The target is a DUF6036 domain-containing protein from Actinomycetes, and the binder is a nanobody; each chain is numbered sequentially from the first residue shown.

Target sequence: MRRSELEHAIRAATEIIRQDAVFIIGSQAILGSFTEDELPAEATRSEEVDIAPMQDDDAQSLATQLDAAIGEMSHFHETHGFYVQGVDLDQAVLPAGWEHRLVKVNNANTLGRTGLCLEPHDLCVAKLIACRAKDHLFVGALLEHGLVNREILAERLLTVSNDDVRRDRALSLVRSASQI

Starting nanobody: QVQLQESGGGLVQAGGSLTLSCAVSGLILIVYTMGWFRQAPGKEREFVAAISWDGRSTYYTDSVKGRFTISRDNAKNTVFLQMNSLKPEDTAVYYCAAELRASVREMQNPNALNYWGQGTQVTVSS

Predicted starting complex, target first:
């Protein structure tokens, strides 16, 4: 994915759910901080933009509207080659202070609507907690290219309080001399 | 560093008006539901008003409905409380508070809120 496609996703999602801002989580949040030219292929391979509504009495309802209009297998996906996955932000395990580190995307291409992207280290923490094979490849590629810092990842992981087992496993991986 | 700084308090005659401001730094204000609380001497801190992140939803305690208006300016990182038709019973220290993605109704519980200002005194004389 490219930065312009992230901007398009923000524009489309905010229009559909009638909110002036959205959270961007998952791998393509990295495009808030870096352009595709600055990123390894592992970081931009996904066609999916994970978008959470800012606020909803039932966030699944707004997430479902996103999926229906611009999700996987939609006309939007066929036309543009990428799609939006509506998500519930409460399902992400995030470091303390993540909300202060959000990276704003707001310009003429977003029609003045705002995407709030996870900061690269907070994004990597969420992926280390999820611990899927693709998540390890993503985090490993960013570490190898010097785009995130092992010591910062460890510091952020220490602030995770609601999953001690996965946090401690993630800490061991980050502190190991071995490749992630 | 998160800071919520209230201002605009003071002494005012009954029936008068006052505008409180809450200047917010260290937060991206657009992700927060904002509220005002007050505490009179010898009483527990009580909810006054709340406003959603986009300003479209508001909620007021019954004793201030129709007299007080909460508003926000996300571009200036500021929240306001316009207080009209003030009564001696409105005398209190007023506190600004913030909570990530709370509903305006969830703001009623002060124990659930993570960010607080230091307060500003409002005194309404008869």
């Amino acid at each position: 994915m490219r930065r312009s496609e992230l901007e398009h996703a923000i524009r489309a999602a905010t229009e559909i759910i009638r909110q002036d801002a959205v959270f961007i989580i998952g791998s393509q949040a990295i495009l808030g901080s870096f352009t595709e030219d600055e990123l390894p292929a592992e970081a931009t391979r996904s066609e999916e933009v994970d978008i959470a509504p800012m606020q909803d009495d039932d966030a699944q309802s707004l997430a479902t509207q996103l999926d229906a209009a611009i999700g996987e297998m939609s006309h939007f996906h066929e036309t543009h080659g990428f799609y939006v996955q509506g998500v519930d932000l409460d399902q992400a395990v995030l470091p303390a202070g993540w909300e202060h580190r959000l990276v704003k995307v707001n310009n003429a291409n977003t029609l003045g609507r705002t995407g709030l992207c996870l900061e690269p280290h907070d994004l990597c923490v969420a992926k280390l907690i999820a611990c899927r094979a693709k998540d390890h490849l993503f985090v490993g590629a960013l570490l190898e290219h010097g785009l995130v810092n092992r010591e910062i990842l460890a510091e952020r992981l220490l602030t995770v309080s609601n999953d001690d087992v996965r946090r401690d496993r993630a800490l061991s991986l980050v502190r190991s001399a071995s490749q992630i | 560093q998160v800071q919520l700084q209230e201002s605009g308090g003071g002494l005012v005659q009954a029936g008068g008006s006052l505008t409180l401001s809450c200047a917010v730094s260290g937060l991206i204000l657009i992700v927060y539901t904002m509220g005002w609380f007050r505490q009179a001497p010898g009483k527990e801190r009580e909810f006054v008003a709340a406003i959603s992140w986009d300003g479209r939803s508001t909620y007021y305690t019954d004793s201030v409905k129709g007299r007080f208006t909460i508003s926000r300016d996300n571009a200036k990182n500021t929240v306001f409380l316009q207080m009209n038709s003030l009564k001696p019973e409105d005398t209190a220290v007023y506190y600004c508070a913030a909570e990530l993605r709370a509903s305006v109704r969830e703001m009623q519980n002060p124990n659930a809120l993570n960010y607080w200002g230091q307060g500003t005194q409002v005194t309404v004389s008869s």

No measured affinities stand behind this account: the structures and the outcomes alike are computed predictions.

The first mutant carried histidine in place of Tyr32, a CDR1 residue of the nanobody that made only slight contact with the target's Glu99 and His100. It was predicted to impair binding, so the starting design remained the running best. The new His32 kept only a faint contact with His100, and the modelled pose shifted. Elsewhere Trp53 lost its packing on Gln19, and Arg101 lost both Phe23 and a hydrogen bond to the backbone of Met54. Histidine's smaller, more polar ring probably covers this spot less well.

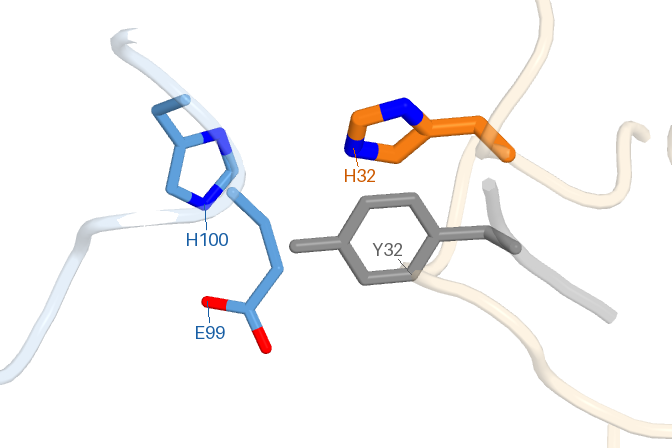
Histidine (orange) in place of the nanobody's Tyr32 (gray), with the target's Glu99 and His100 in blue. Throughout, dashed lines are the polar contacts of just the one model drawn; the text goes by what most predictions agree on, which may be fewer bonds.

The second mutant combined three mutations: glutamine in place of Leu27 and tyrosine in place of Val31, both in CDR1, and leucine in place of Arg101 in CDR3. Leu27 had packed on His100, and Val31 on Phe23 and Met54. Arg101 had packed on Phe23 and Leu89, hydrogen-bonded to the backbone of Met54 and formed a salt bridge with Asp90. The mutant ranked lower, and the running best stood. In a different pose, Gln27 met Gln19, Tyr31 still packed on Phe23 and Met54, and Leu101 packed on Leu116. Leucine has no charge to offer Asp90, a likely part of the loss, though the three effects cannot be separated.

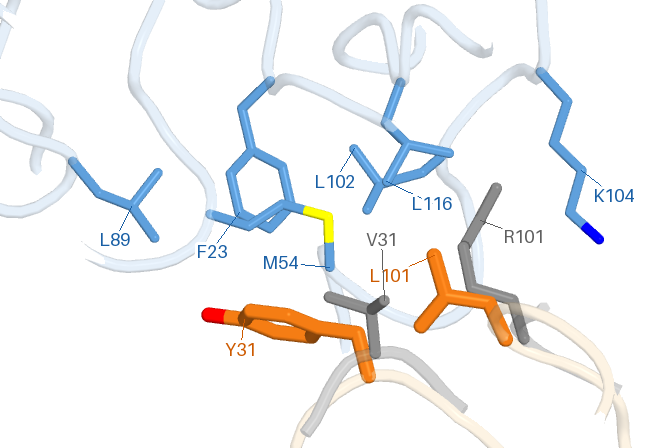
Leucine in place of Arg101 and tyrosine in place of Val31, with the old nanobody laid onto the new pose, near the target's Phe23, Met54, Leu89, Leu102, Lys104 and Leu116.

Next came glutamine in place of Ser52, a CDR2 residue that lightly touched the target's Gln55. Predicted binding was reduced, and the mutation was dropped. The model gave no reliable placement for this mutant, so its contacts cannot be read. Glutamine is much larger than serine, and the added bulk may be hard to accommodate here.

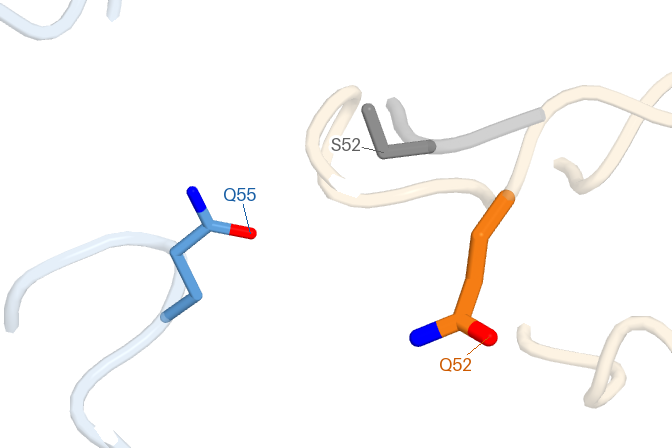
Glutamine in place of the nanobody's Ser52, near the target's Gln55.

The next mutant paired leucine in place of Tyr32 with histidine in place of Arg56. Tyr32 had its slight contact with Glu99 and His100; Arg56, in CDR2, hydrogen-bonded through its side chain to the backbone of Arg18. The pair was expected to be a much weaker binder, and the running best was kept. Again the complex could not be modelled with confidence. Histidine is shorter than arginine and mostly uncharged, so it may not replace Arg56's reach, but the pair leaves the blame shared.

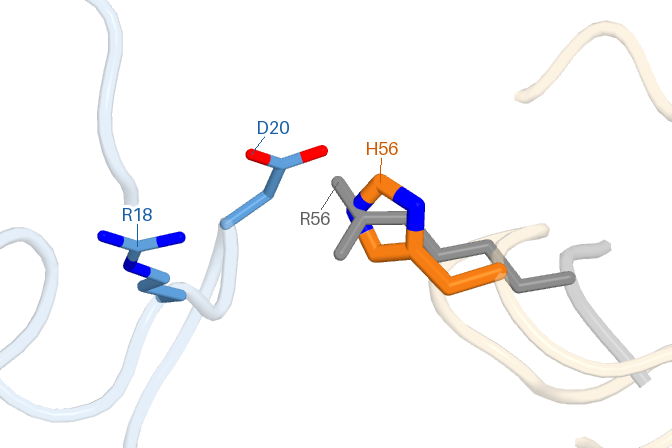
Histidine in place of the nanobody's Arg56, near the target's Arg18 and Asp20.

Two CDR3 mutations followed together: lysine in place of Glu106 and glutamate in place of Gln108. Neither original residue had a steady contact with the target. This mutant was predicted to improve binding and became the running best, so both mutations were carried forward. Neither new side chain gained a steady contact either, so the contacts do not explain the gain. This part of the target is rich in acidic residues, among them Asp56 and Asp57, and exchanging a negative charge for a positive one at 106 may help; the pair was never split.

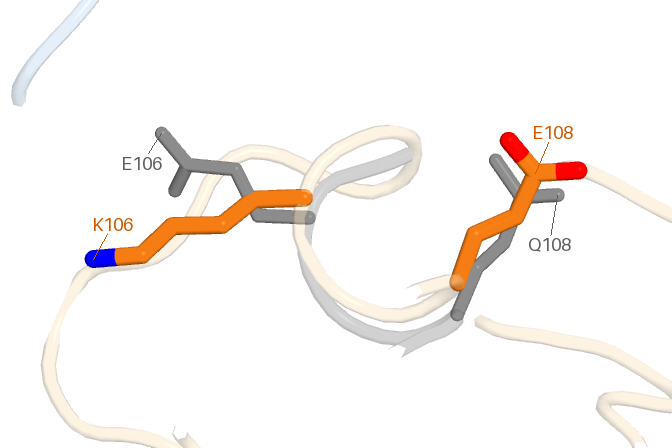
Lysine in place of Glu106 and glutamate in place of Gln108 in CDR3, with no target residue close enough to be drawn.

On that background, a triple mutant placed aspartate at Ile28, leucine at Val31 and tyrosine at Arg101. Ile28 had packed on the target's Leu102, Val31 on Phe23 and Met54, and Arg101 held its salt bridge with Asp90 and its neighboring contacts. The combination was computed to be strongly unfavorable and was set aside. No dependable pose emerged. It put a charge where a greasy side chain had met Leu102 and removed the charge that had met Asp90; either could have hurt.

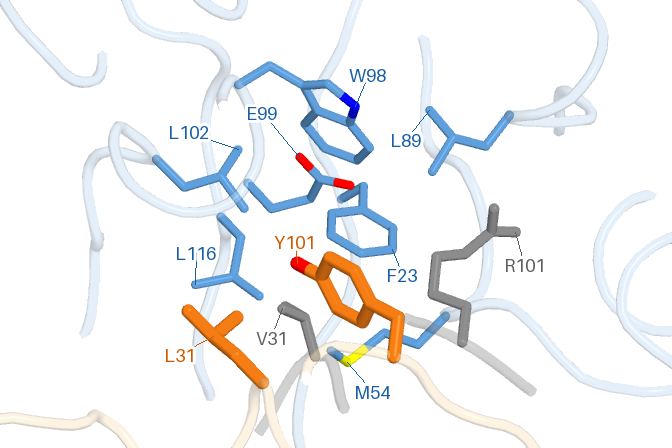
Tyrosine in place of Arg101 and leucine in place of Val31, near the target's Phe23, Met54, Leu89, Trp98, Glu99, Leu102 and Leu116.

A single mutation then put phenylalanine in place of Tyr115, a CDR3 residue hydrogen-bonded to the target's His100. Predicted binding was greatly reduced, and the running best did not change. Phe115 still packed on His100, but the hydrogen bond was gone. Since the two residues differ only by a hydroxyl group, that lost bond is the likeliest cause.

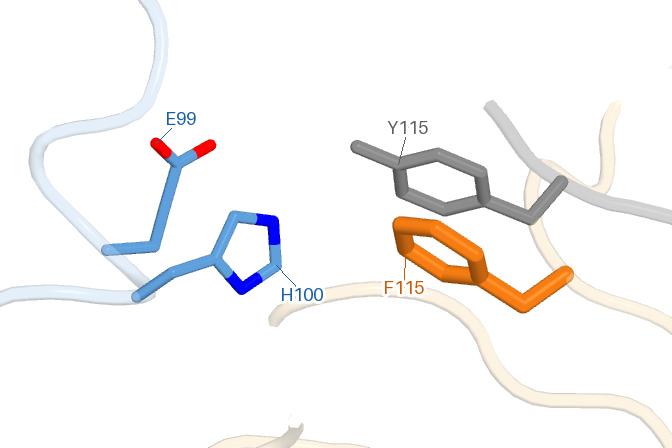
Phenylalanine in place of the nanobody's Tyr115, near the target's Glu99 and His100.

Two neighbors in CDR1 changed next: phenylalanine in place of Val31, which packed on Phe23 and Met54, and isoleucine in place of Tyr32, which lightly touched Glu99 and His100. The double mutant ranked far lower and was not kept. Its placement was too uncertain to show contacts. Phenylalanine may be too bulky for the space valine filled, but the effect of losing Tyr32 cannot be separated from it.

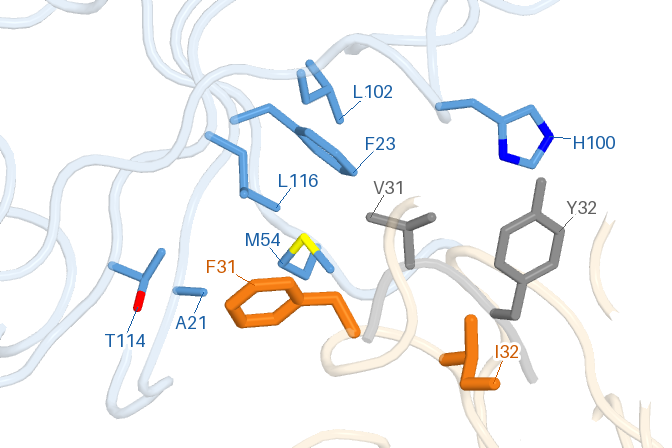
Phenylalanine in place of Val31 and isoleucine in place of Tyr32, near the target's Ala21, Phe23, Met54, His100, Leu102, Thr114 and Leu116.

The following mutant had isoleucine in place of Leu113, a CDR3 residue without a steady target contact. It was predicted to improve binding by a wide margin and became the running best. Ile113 did not touch the target either, but Ser103, elsewhere in CDR3, gained a hydrogen bond to Asp57. Leucine and isoleucine are equally greasy and differ only in shape, so the effect is presumably indirect, and the contacts leave most of it unexplained.

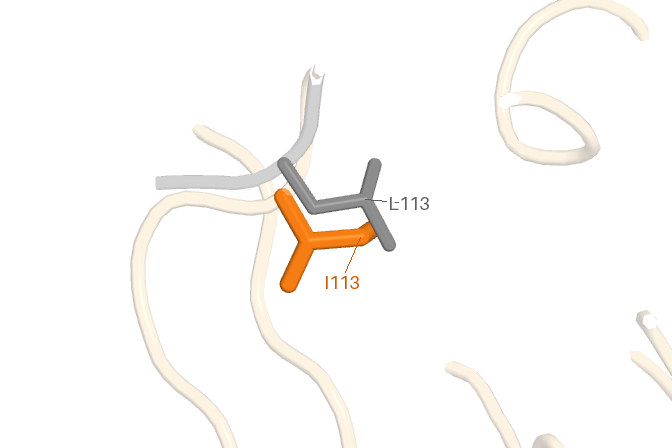
Isoleucine in place of the nanobody's Leu113, with no target residue close enough to be drawn.

Proline then took the place of Val104, another CDR3 residue without a steady contact. Predicted binding was essentially unchanged, so the mutation was not carried forward. Pro104 made no steady contact itself, although Arg101 now packed on Asp56 and Ser103 on Asp57. Proline stiffens a backbone, which may have nudged the loop, but these additions brought no predicted benefit.

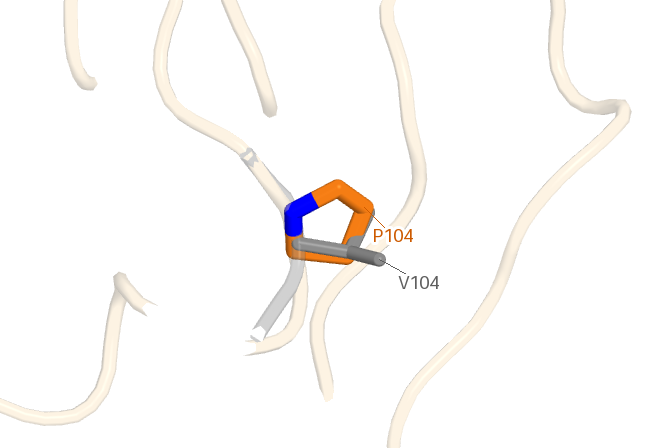
Proline in place of the nanobody's Val104, with no target residue close enough to be drawn.

Leucine in place of Ala102 was tried next, at a CDR3 position lightly touching the target's Gln55. The mutant was expected to be a far weaker binder, and the running best stayed in place. Leu102 of the nanobody had no steady contact, while Ile30 lost its packing on Met54 and Trp53 its packing on Ala21. The larger side chain probably disturbs a closely fitted region.

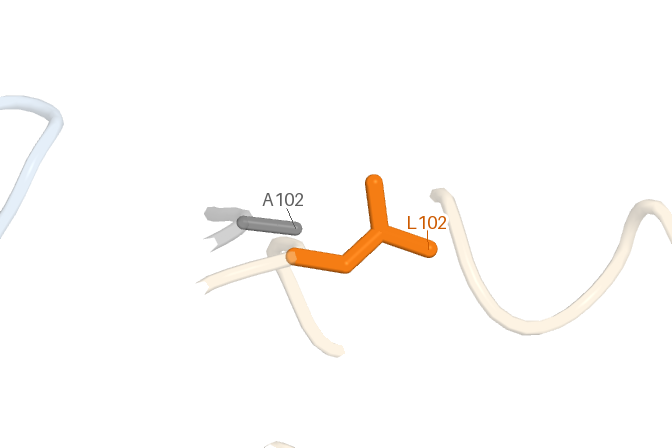
Leucine in place of the nanobody's Ala102, with no target residue close enough to be drawn.

Another mutant tested histidine in place of Arg101, which packed on Phe23 and Leu89, bonded to the backbone of Met54 and paired with Asp90. It ranked lower and was discarded. His101 kept the hydrogen bond to Met54 and packed on Met54 and Leu89, but lost Phe23 and the salt bridge; Ile28 also came away from Leu102. Histidine is shorter and mostly uncharged, a plausible reason for the loss.

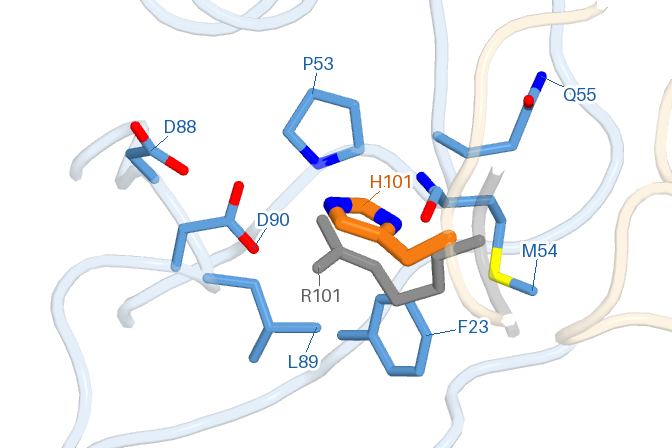
Histidine in place of the nanobody's Arg101, near the target's Phe23, Pro53, Met54, Gln55, Asp88, Leu89 and Asp90.

A further triple mutant had methionine in place of Ile28, alanine in place of Ile30 and serine in place of Arg56. Ile28 had packed on Leu102, Ile30 on Met54 and Leu116, and Arg56 had bonded to the backbone of Arg18. The set was computed to be highly unfavorable, leaving the running best intact. The model found no trustworthy pose. Alanine gives up greasy surface and serine gives up charge and length, but no single mutation can be blamed.

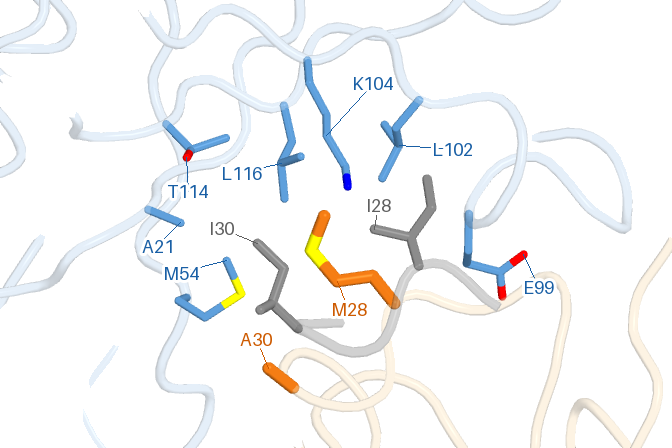
Methionine in place of Ile28 and alanine in place of Ile30, near the target's Ala21, Met54, Glu99, Leu102, Lys104, Thr114 and Leu116.

Glutamine in place of Thr33 changed a CDR1 residue without a steady target contact. It was predicted to impair binding severely and was rejected. Gln33 gained no steady contact; Ile28 now packed on the target's Lys104, but Ile30 lost Met54 and Trp53 lost Ala21. A larger side chain at 33 may push its neighbors out of place.

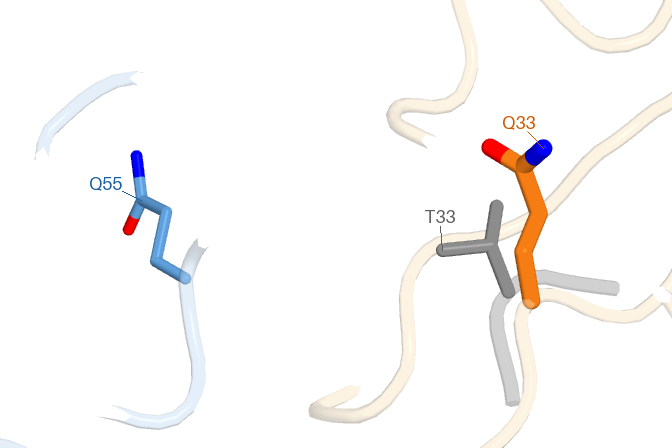
Glutamine in place of the nanobody's Thr33, near the target's Gln55.

Tryptophan in place of Arg101 tested a large aromatic at the position that had joined Asp90, Phe23, Leu89 and the backbone of Met54. Predicted binding was sharply reduced, and arginine was retained. No confident arrangement was available to show what Trp101 might touch. Tryptophan cannot supply the positive charge that Asp90 had met, which fits the result.

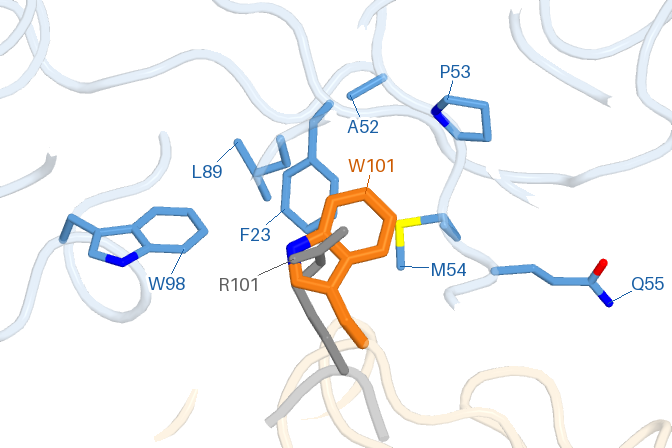
Tryptophan in place of the nanobody's Arg101, near the target's Phe23, Ala52, Pro53, Met54, Gln55, Leu89 and Trp98.

The next mutant joined alanine in place of Thr33, glycine in place of Glu99 of the nanobody, and proline in place of Val104. None of the three original residues had a steady target contact. The mutant was expected to be a stronger binder and became the running best. Pro104 lightly touched Gln55, the backbone of Gly26 bonded to His100, and Arg101 gained hydrogen bonds to the backbones of Pro53 and Asp56. Proline alone had changed nothing on this same background, so the gain probably needs alanine, glycine or the combination; removing Glu99's negative charge near an acidic surface may contribute.

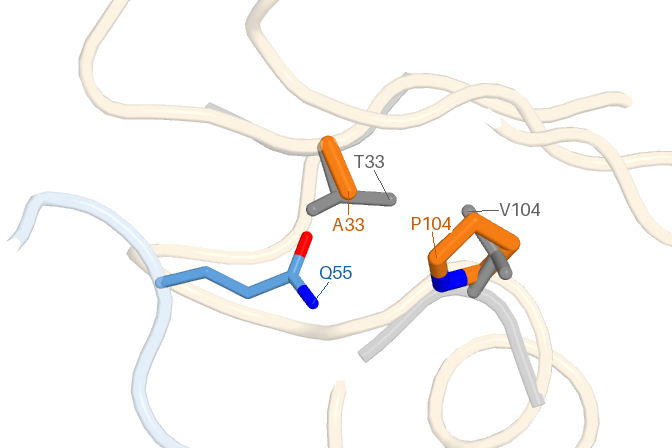
Proline in place of Val104 and alanine in place of Thr33, near the target's Gln55.

That mutant is the overall best, and it is predicted to bind far better than the starting design.

Final nanobody: QVQLQESGGGLVQAGGSLTLSCAVSGLILIVYAMGWFRQAPGKEREFVAAISWDGRSTYYTDSVKGRFTISRDNAKNTVFLQMNSLKPEDTAVYYCAAGLRASPRKMENPNAINYWGQGTQVTVSS

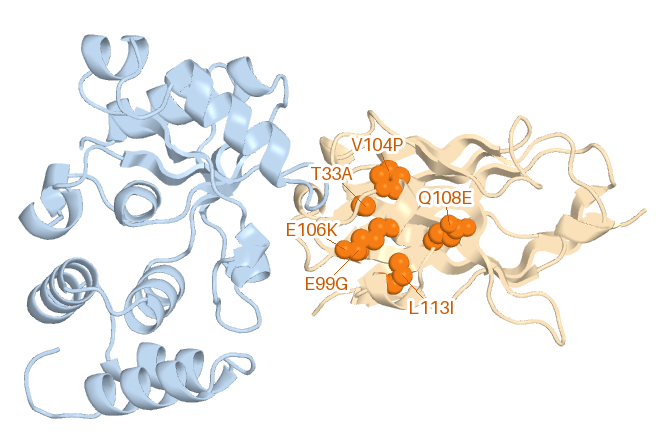
The whole final complex, with the target in pale blue, the nanobody in pale orange and the side chains that differ from the start as orange spheres.

The predictions favor a binder that brings positive charge to this target's acidic patch. Arginine at 101 is the clearest case: histidine and tryptophan each ranked lower alone, and leucine and tyrosine did so in combinations. In the final model it pairs with Asp90 while packing on Phe23 and Leu89. Lys106 pairs with Asp56 there, and Arg56 with Asp20, though the evidence at both positions comes from mutations made together.

Position 115 favors tyrosine, whose hydroxyl appears to matter beside His100. Tyrosine is also favored at 32, where histidine alone did worse. Greasy side chains at 28, 30 and 31 suit Leu102, Leu116, Met54 and Phe23; every replacement there fell in a losing combination, so that preference is less certain. Trp53, never varied, packs on Gln19, Ala21 and Met54.

Small residues are favored at 52, 102 and 33, where glutamine, leucine and glutamine, respectively, were each unfavorable alone. What the predictions advise against is bulk at those tight positions, loss of charge at 101 and loss of the hydroxyl at 115. Residues away from the contacts deserve attention too: isoleucine at 113 brought a large predicted gain that the interface does not explain.